# Shaping a minibinder against TsaB

Our target is TsaB from Mycoplasmopsis synoviae, the type 1 dimerization subunit of the tRNA (adenosine(37)-N6)-threonylcarbamoyltransferase complex.

Target sequence: MNVFLDTTSKDFLLFLFDNNYKVIWKSYYENEVKKVNLIVNEFQKMLQENNLQVSQIQKLYTNVGPGYFTGVRSAIVLLQTLALSLNIDFYITNTFDLLMIQNKTRKTFKVDAQGNKIYFFSKNKFLETSDILKSVTVKYLSKNTKLDFLNYLDMANNLKKYIPSFKKTNPNDVNALYIKDPQIGNKKW

Starting binder: QKTREEFEKEIFKMLKELVKPFEKIFEPDETDDDDDDDPFREREAFKKFKTYRFEYAEMMADFRKRY

Co-folded model of the target and the binder:
């Protein structure tokens, strides 16, 4: 059994899935302000409702952002601790790799960065640099800005297509220094 | 013996303590919206997270000694 946790956005998402990438249990909370209170409790609820011990988890998957500062880092701390304590394989992806799988023809993505700001991603810049961080700028949110969101229903039903975006990572390398700094750019007038 | 159940219980007790500071220390306080551009606010979040990383390392070292 394998786990995907994503707390990078305004929502909370937790999947339990098998080795054929079938999601067998999920927890979703839309627009959850108190995600930190949910992370450990929903993880325990997942184990209990599926009659699992945490030692039976084989792989941990998460999104390392960019996204909400506290949500990203709290999920990483939880999963990093489990991976180190129980020698569980740890896999990471990022928000824009997921969005590019979600929509293969779009050239830009705009993700909420809080504080009336967005993370603006350019696929053309990514094709030039092969670097997510060099392909993202922070801009101010305007009233007409259309934000992009991860489609968790599509992930639940088609998880296999998203799995190639995840990379196996040493849990010790995924700490505060590995998590992106807040992507707050210079103000532009 | 301290069973697998006791070990897993101790892991989750530790996890609750580890994630608790994120609610109070690192989330922006929504009382003052005009502070979004304040670089001092971002610097404070990073300072608090750096301190937290020390405490995390201490807690993990202690946990490894017991298990």
């Amino acid at each position: 059994m394998n786990v995907f946790l994503d707390t990078t956005s305004k929502d909370f998402l937790l999947f339990l899935f098998d080795n054929n990438y079938k999601v067998i249990w999920k927890s979703y909370y839309e627009n959850e302000v108190k995600k930190v209170n949910l992370i450990v409790n929903e993880f325990q609820k997942m184990l209990q409702e599926n009659n699992l011990q945490v030692s039976q988890i084989q792989k941990l998957y998460t999104n390392v952002g960019p996204g909400y500062f506290t949500g990203v880092r709290s999920a990483i701390v939880l999963l990093q601790t489990l991976a180190l304590s129980l020698n569980i394989d740890f896999y990471i992806t990022n928000t824009f790799d997921l969005l590019m799988i979600q929509n293969k023809t779009r050239k830009t993505f705009k993700v909420d960065a809080q504080g009336n700001k967005i993370y603006f991603f350019s696929k053309n810049k990514f094709l030039e640099t092969s670097d997510i961080l060099k392909s993202v700028t922070v801009k101010y949110l305007s009233k007409n800005t259309k934000l992009d969101f991860l489609n968790y229903l599509d992930m639940a039903n088609n998880l296999k297509k998203y799995i190639p975006s995840f990379k196996k990572t040493n849990p010790n390398d995924v700490n505060a220094l590995y998590i992106k700094d807040p992507q707050i750019g210079n103000k532009k007038w | 013996q301290k069973t697998r159940e006791e070990f897993e219980k101790e892991i989750f007790k530790m996890l609750k303590e580890l994630v608790k500071p994120f609610e109070k220390i690192f989330e922006p306080d929504e009382t003052d919206d005009d502070d979004d551009d304040d670089p001092f606010r971002e610097r404070e979040a990073f300072k608090k997270f750096k301190t937290y990383r020390f405490e995390y390392a201490e807690m993990m070292a202690d946990f490894r000694k017991r298990y």

Every structure and every effect on binding here is a computer's prediction, not a measurement.

## The binder's loop and helix 1

We begin with P39E, at a proline in the binder's loop that has no lasting contact with the target. Of the two, the starting design and the variant, the better predicted binder is the starting design, so it remains the current lead. The variant cannot be placed on the target with confidence. Proline restricts the backbone, so perhaps it helps shape the loop.

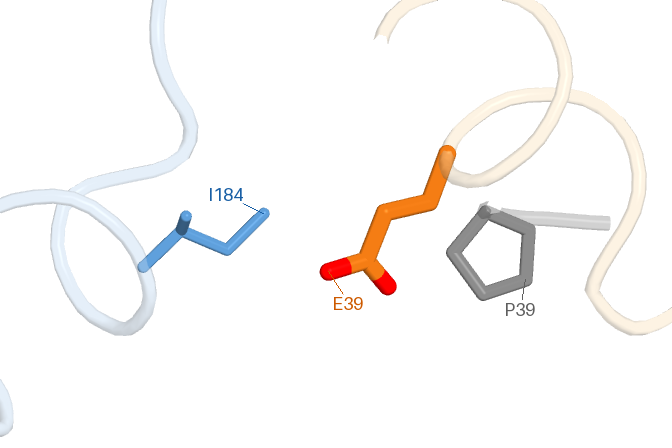
P39E beside target I184, with the old side chain in gray, the new in orange and the target in blue. Dashes in these pictures mark polar contacts in a single prediction; the text follows the consensus of the predictions, so the two can differ.

Next is V19A, in helix 1, where the valine rests against target V36 and V40. The computed verdict is beneficial, and this becomes the current lead. The alanine meets target L78 instead, which suggests that a smaller side chain lets the helix settle differently on this nonpolar patch.

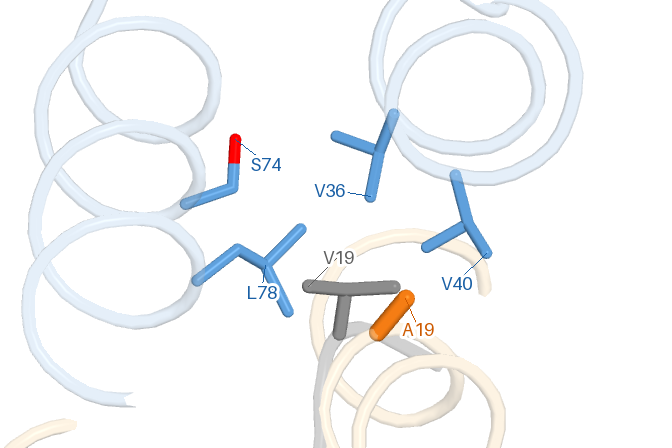
V19A among target V36, V40, S74 and L78.

Now take E8D, earlier in the helix, where the glutamate touches target V54 and hydrogen-bonds to target S55. With this substitution the modelled complex is far weaker, so we leave it. The aspartate meets target Q53 and V54 and bonds to the V54 backbone, but the bond to S55 is gone. Binder I11 also loses target S85, and binder A19 loses target L78. In this sequence, the shorter acid may pull the helix out of position.

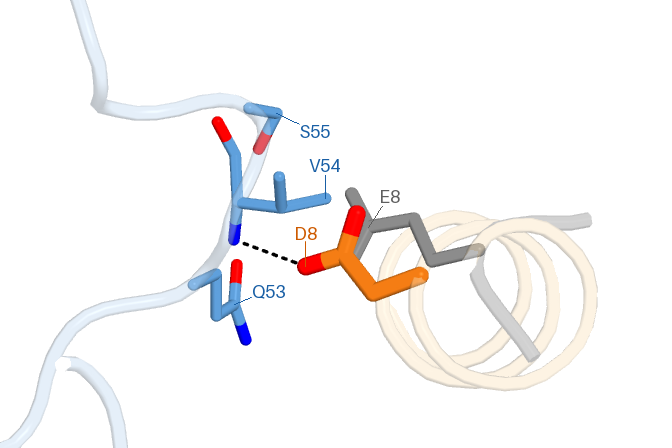
E8D beside target Q53, V54 and S55.

## Across both binder helices

Over in helix 2, E42A replaces a glutamate that only grazes target K117. Between this variant and the current lead, the prediction favors the lead. The alanine just brushes target D181, and binder A19 loses target L78. Removing a charge near a lysine might matter, but such faint contacts explain little.

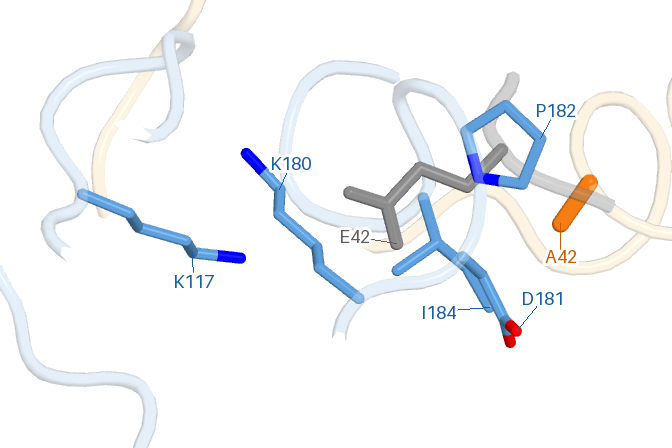
E42A near target K117, K180, D181, P182 and I184.

The next step is L18V+R53Q. The helix 1 leucine lies against target T81, and the helix 2 arginine hydrogen-bonds to target Q80. The pair is predicted to be beneficial, and we carry both forward.

The valine now meets target L78, which binder L15 and A19 give up, while the glutamine has no regular partner. Binder M14 takes over target S85 from binder I11, and binder A19 and E27 gain target V36 and K34, respectively. Helix 1 seems to reseat, though we cannot credit either substitution alone.

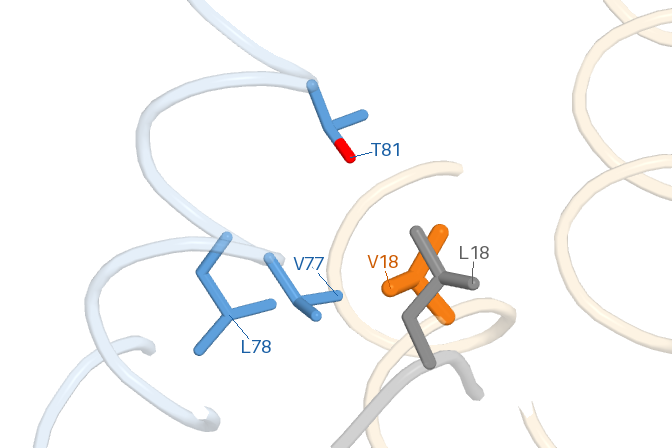
L18V facing target V77, L78 and T81.

Consider L15D+D37T. The helix 1 leucine sits among target V40, T81 and L82, and the loop aspartate skims target G115 and N116. When both go in, the predicted complex is far weaker, and the current lead stands. No reliable binding position emerges. I suspect the cost of burying a charge among nonpolar side chains, but the pair is not separated.

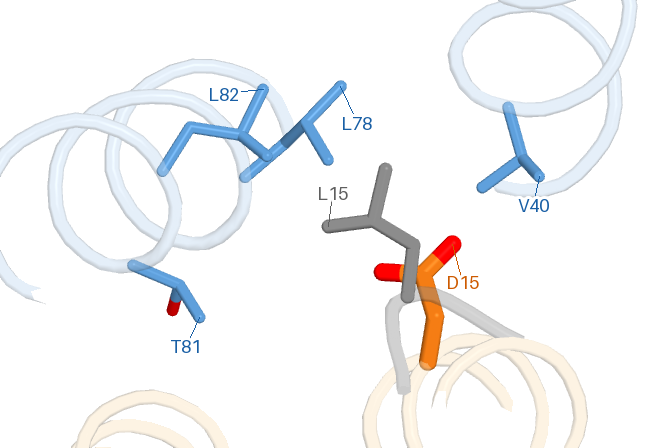
L15D among target V40, L78, T81 and L82.

Further along helix 1, F22I replaces a ring that contacts target V36, T70, R73 and S74. Of the two designs, the current lead is expected to bind better. Isoleucine keeps target S74 and adds V77 but loses the rest. Binder F26 and E27 gain contacts, while binder A19 loses target V36, and binder A45 and F49 lose target F69. The smaller, branched side chain probably cannot span the ring's site.

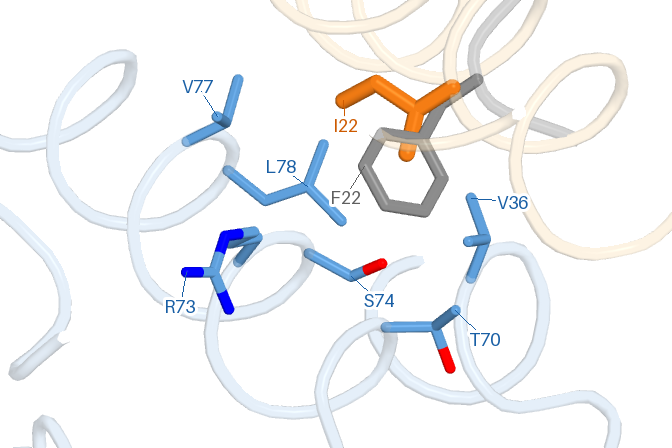
F22I with target V36, T70, R73, S74, V77 and L78.

What about R43Q, in helix 2, where the arginine leans on target W189? The computed verdict is inconsequential, so we keep the current lead. Glutamine makes no persistent contact, which suggests that the tryptophan contributes little.

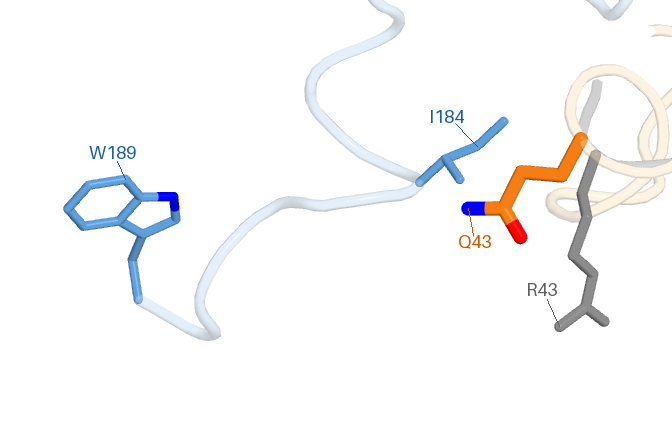
R43Q near target I184 and W189.

## The target's helical face and its margins

Now we try L15D+A19L+F22W+Y56K. In helix 1, the leucine touches target V40, T81 and L82, the alanine target V36, and the phenylalanine target V36, T70, R73 and S74. The helix 2 tyrosine lies against target V77 and Q80 and hydrogen-bonds to target T81.

With these substitutions the complex is predicted to be far weaker, and none is kept. Where the binder sits becomes uncertain. L15D again accompanies a large loss, though crowding from the bigger residues or removal of the tyrosine could also contribute.

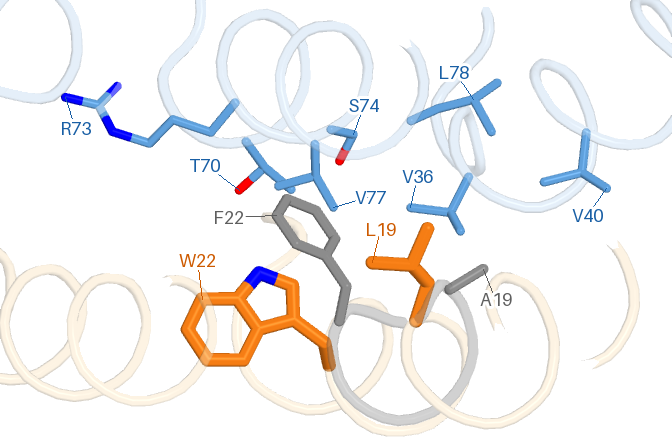
F22W and A19L against target V36, V40, T70, R73, S74, V77 and L78.

F46D puts an acid in helix 2, where a ring touches target F69 and Y178. Neither design is the better predicted binder, so the current lead stays. Aspartate only grazes target F69, and binder A19 loses target V36. Apparently this ring matters less than its aromatic neighbors would suggest.

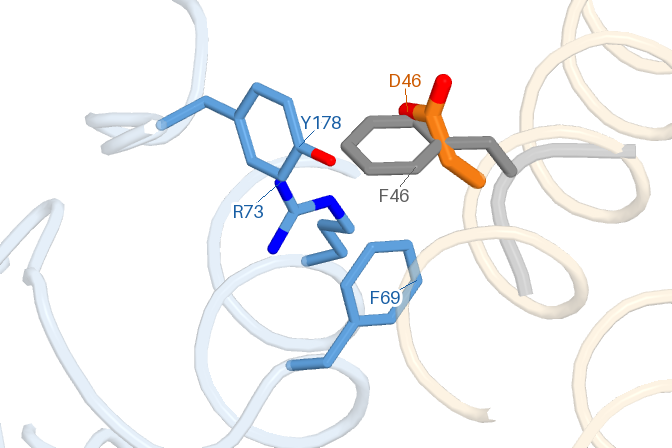
F46D beside target F69, R73 and Y178.

Our next step is V18T+E23K+D37Q+E42D. In binder helix 1, V18 touches target L78, while E23 touches target V36 and hydrogen-bonds to target N37. The loop's D37 skims target G115 and N116, and E42 in helix 2 now rests on target Y178 and hydrogen-bonds to it.

The computed verdict is strongly detrimental, and we discard the set. The binder has no dependable placement, so we cannot read new contacts. Added polarity beside target L78, the charge reversal and the shortened acid are all plausible causes.

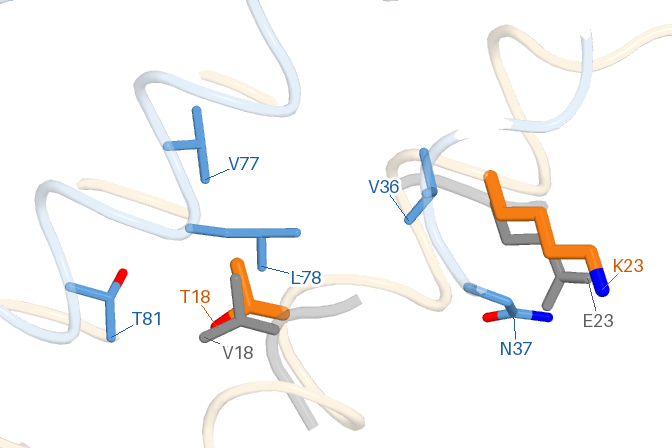
E23K and V18T with target V36, N37, V77, L78 and T81.

Then comes E8D+K16R+E44K+Q53R. In binder helix 1, E8 now only brushes target L47, L52, Q53 and V54, and K16 touches target V40. In binder helix 2, E44 and Q53 have no regular partners. When these go in, the modelled complex is tighter, and it becomes the current lead.

Binder R16 keeps target V40 and adds hydrogen bonds to target N41 and Q44, amides that suit arginine's donor groups. Binder D8 meets target Q53 and V54, bonding to the V54 backbone. The restored binder R53 bonds to target Q80, which binder Y56 releases, and binder K44 stays free. Binder F7 and F12 gain target V54 and V40, respectively.

The added hydrogen bonds may explain the gain. But remember that E8D alone does badly in an earlier lead: either its effect depends on its surroundings, or its companions outweigh it.

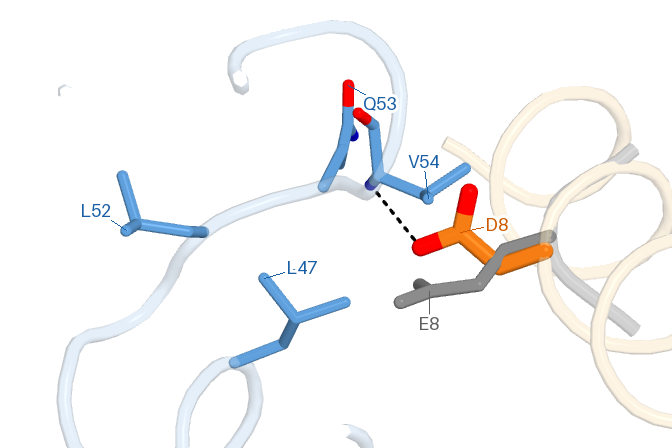
E8D beside target L47, L52, Q53 and V54.

## Helix 2 and the loop before it

R64K changes a helix 2 arginine that has no lasting target contact. Of the two designs, neither is predicted to bind better, and we keep the current lead. Lysine finds no partner either, consistent with a mild swap outside the interface.

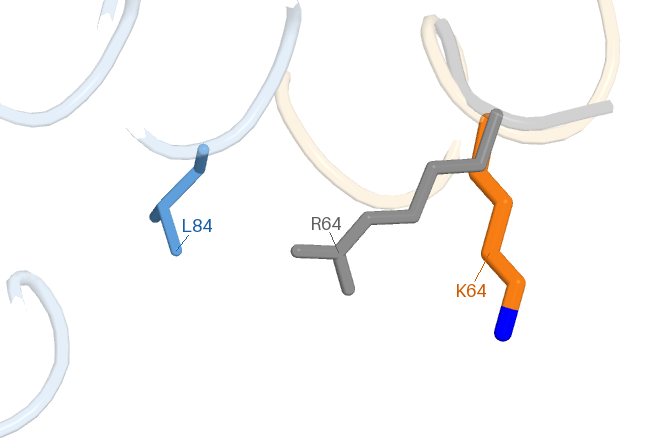
R64K near target L84.

One turn back, M60I replaces a methionine lying against target T81 and L84. The prediction is strongly detrimental, so methionine stays. Isoleucine keeps only target T81, and binder R53 loses its bond to target Q80, although binder F22 and E27 gain contacts. Methionine's long, flexible chain probably reaches where a branched one cannot.

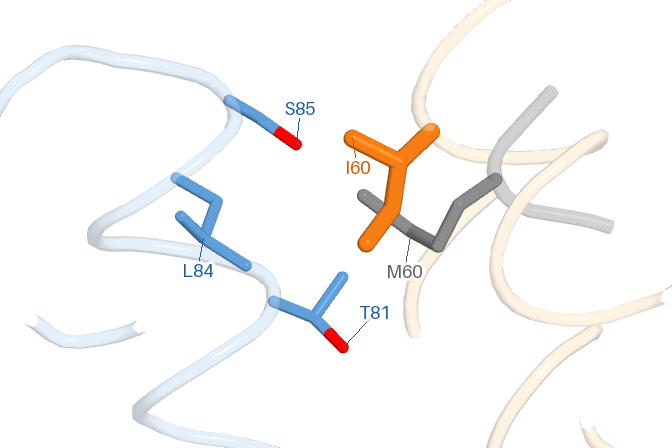
M60I facing target T81, L84 and S85.

Now for P39E+A57V. The loop proline lightly touches target I184, and the helix 2 alanine has no settled contact. With both substitutions the computed complex is far weaker, and we keep neither. Neither new residue engages the target. Binder F22 trades target T70 for V77, binder F46 loses target Y178, and binder D29 loses its salt bridge to target K34. The harm therefore looks indirect, perhaps acting through the binder's shape.

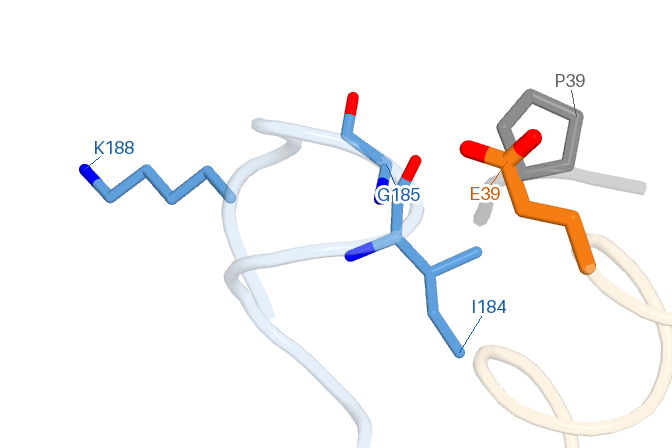
P39E, from the paired substitution, near target I184, G185 and K188.

Take P39E by itself on this lead, again replacing the proline that brushes target I184. Of the two, the current lead is the better predicted binder. Glutamate rests against target I184, but binder E27 loses target V36, and the salt bridge to target K34 breaks again. That fits a role for proline in organizing the loop. The loss is smaller than for the pair, suggesting that A57V adds its own cost there.

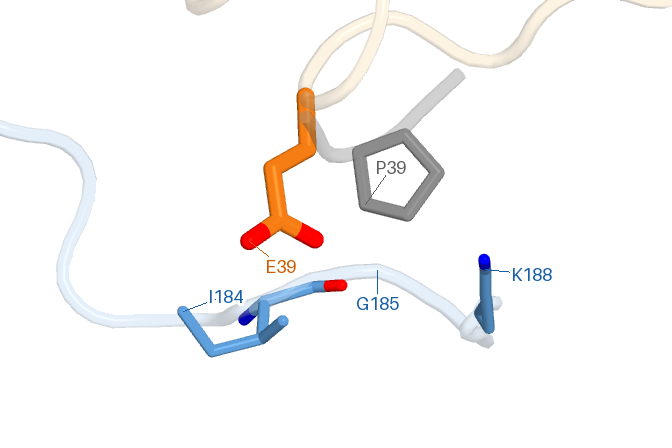
P39E alone, near target I184, G185 and K188.

## The whole interface

The best design carries E8D+K16R+L18V+V19A+E44K. It is predicted to bind far better than the start, with a confidently modelled interface.

Final binder: QKTREEFDKEIFKMLREVAKPFEKIFEPDETDDDDDDDPFRERKAFKKFKTYRFEYAEMMADFRKRY

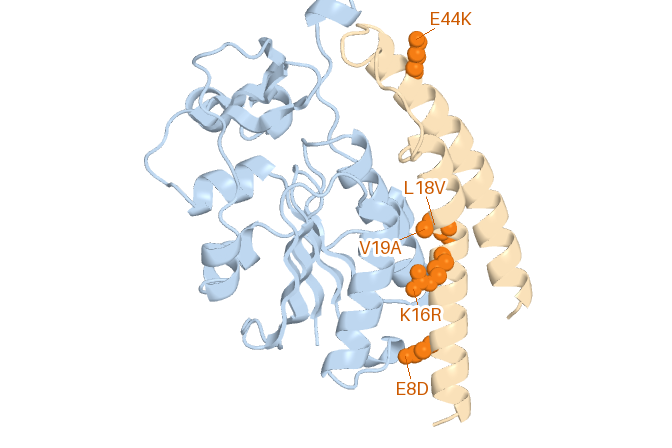
The final complex, with the target pale blue, the binder pale orange and side chains that differ from the start as orange spheres.

So what does this target want? The predictions favor a nonpolar face on binder helix 1: leucine at 15 against target V40, T81 and L82, a small residue at 19, and phenylalanine at 22 spanning target V36, T70, R73 and S74. On helix 2, they favor methionine at 60, reaching target T81 and L84.

Binder V18 against target L78, and hydrogen bonds from binder R16 to target N41 and Q44, also belong to the favored design, as do those from binder E23, R53 and Y56. These positions are only ever varied in combination. Binder positions 43, 46 and 64 tolerate the substitutions tried.

Finally, the predictions favor keeping binder P39 and E42 and avoiding isoleucine at 22 or 60. Less directly, they argue against extra bulk at 57 and an acid at 15.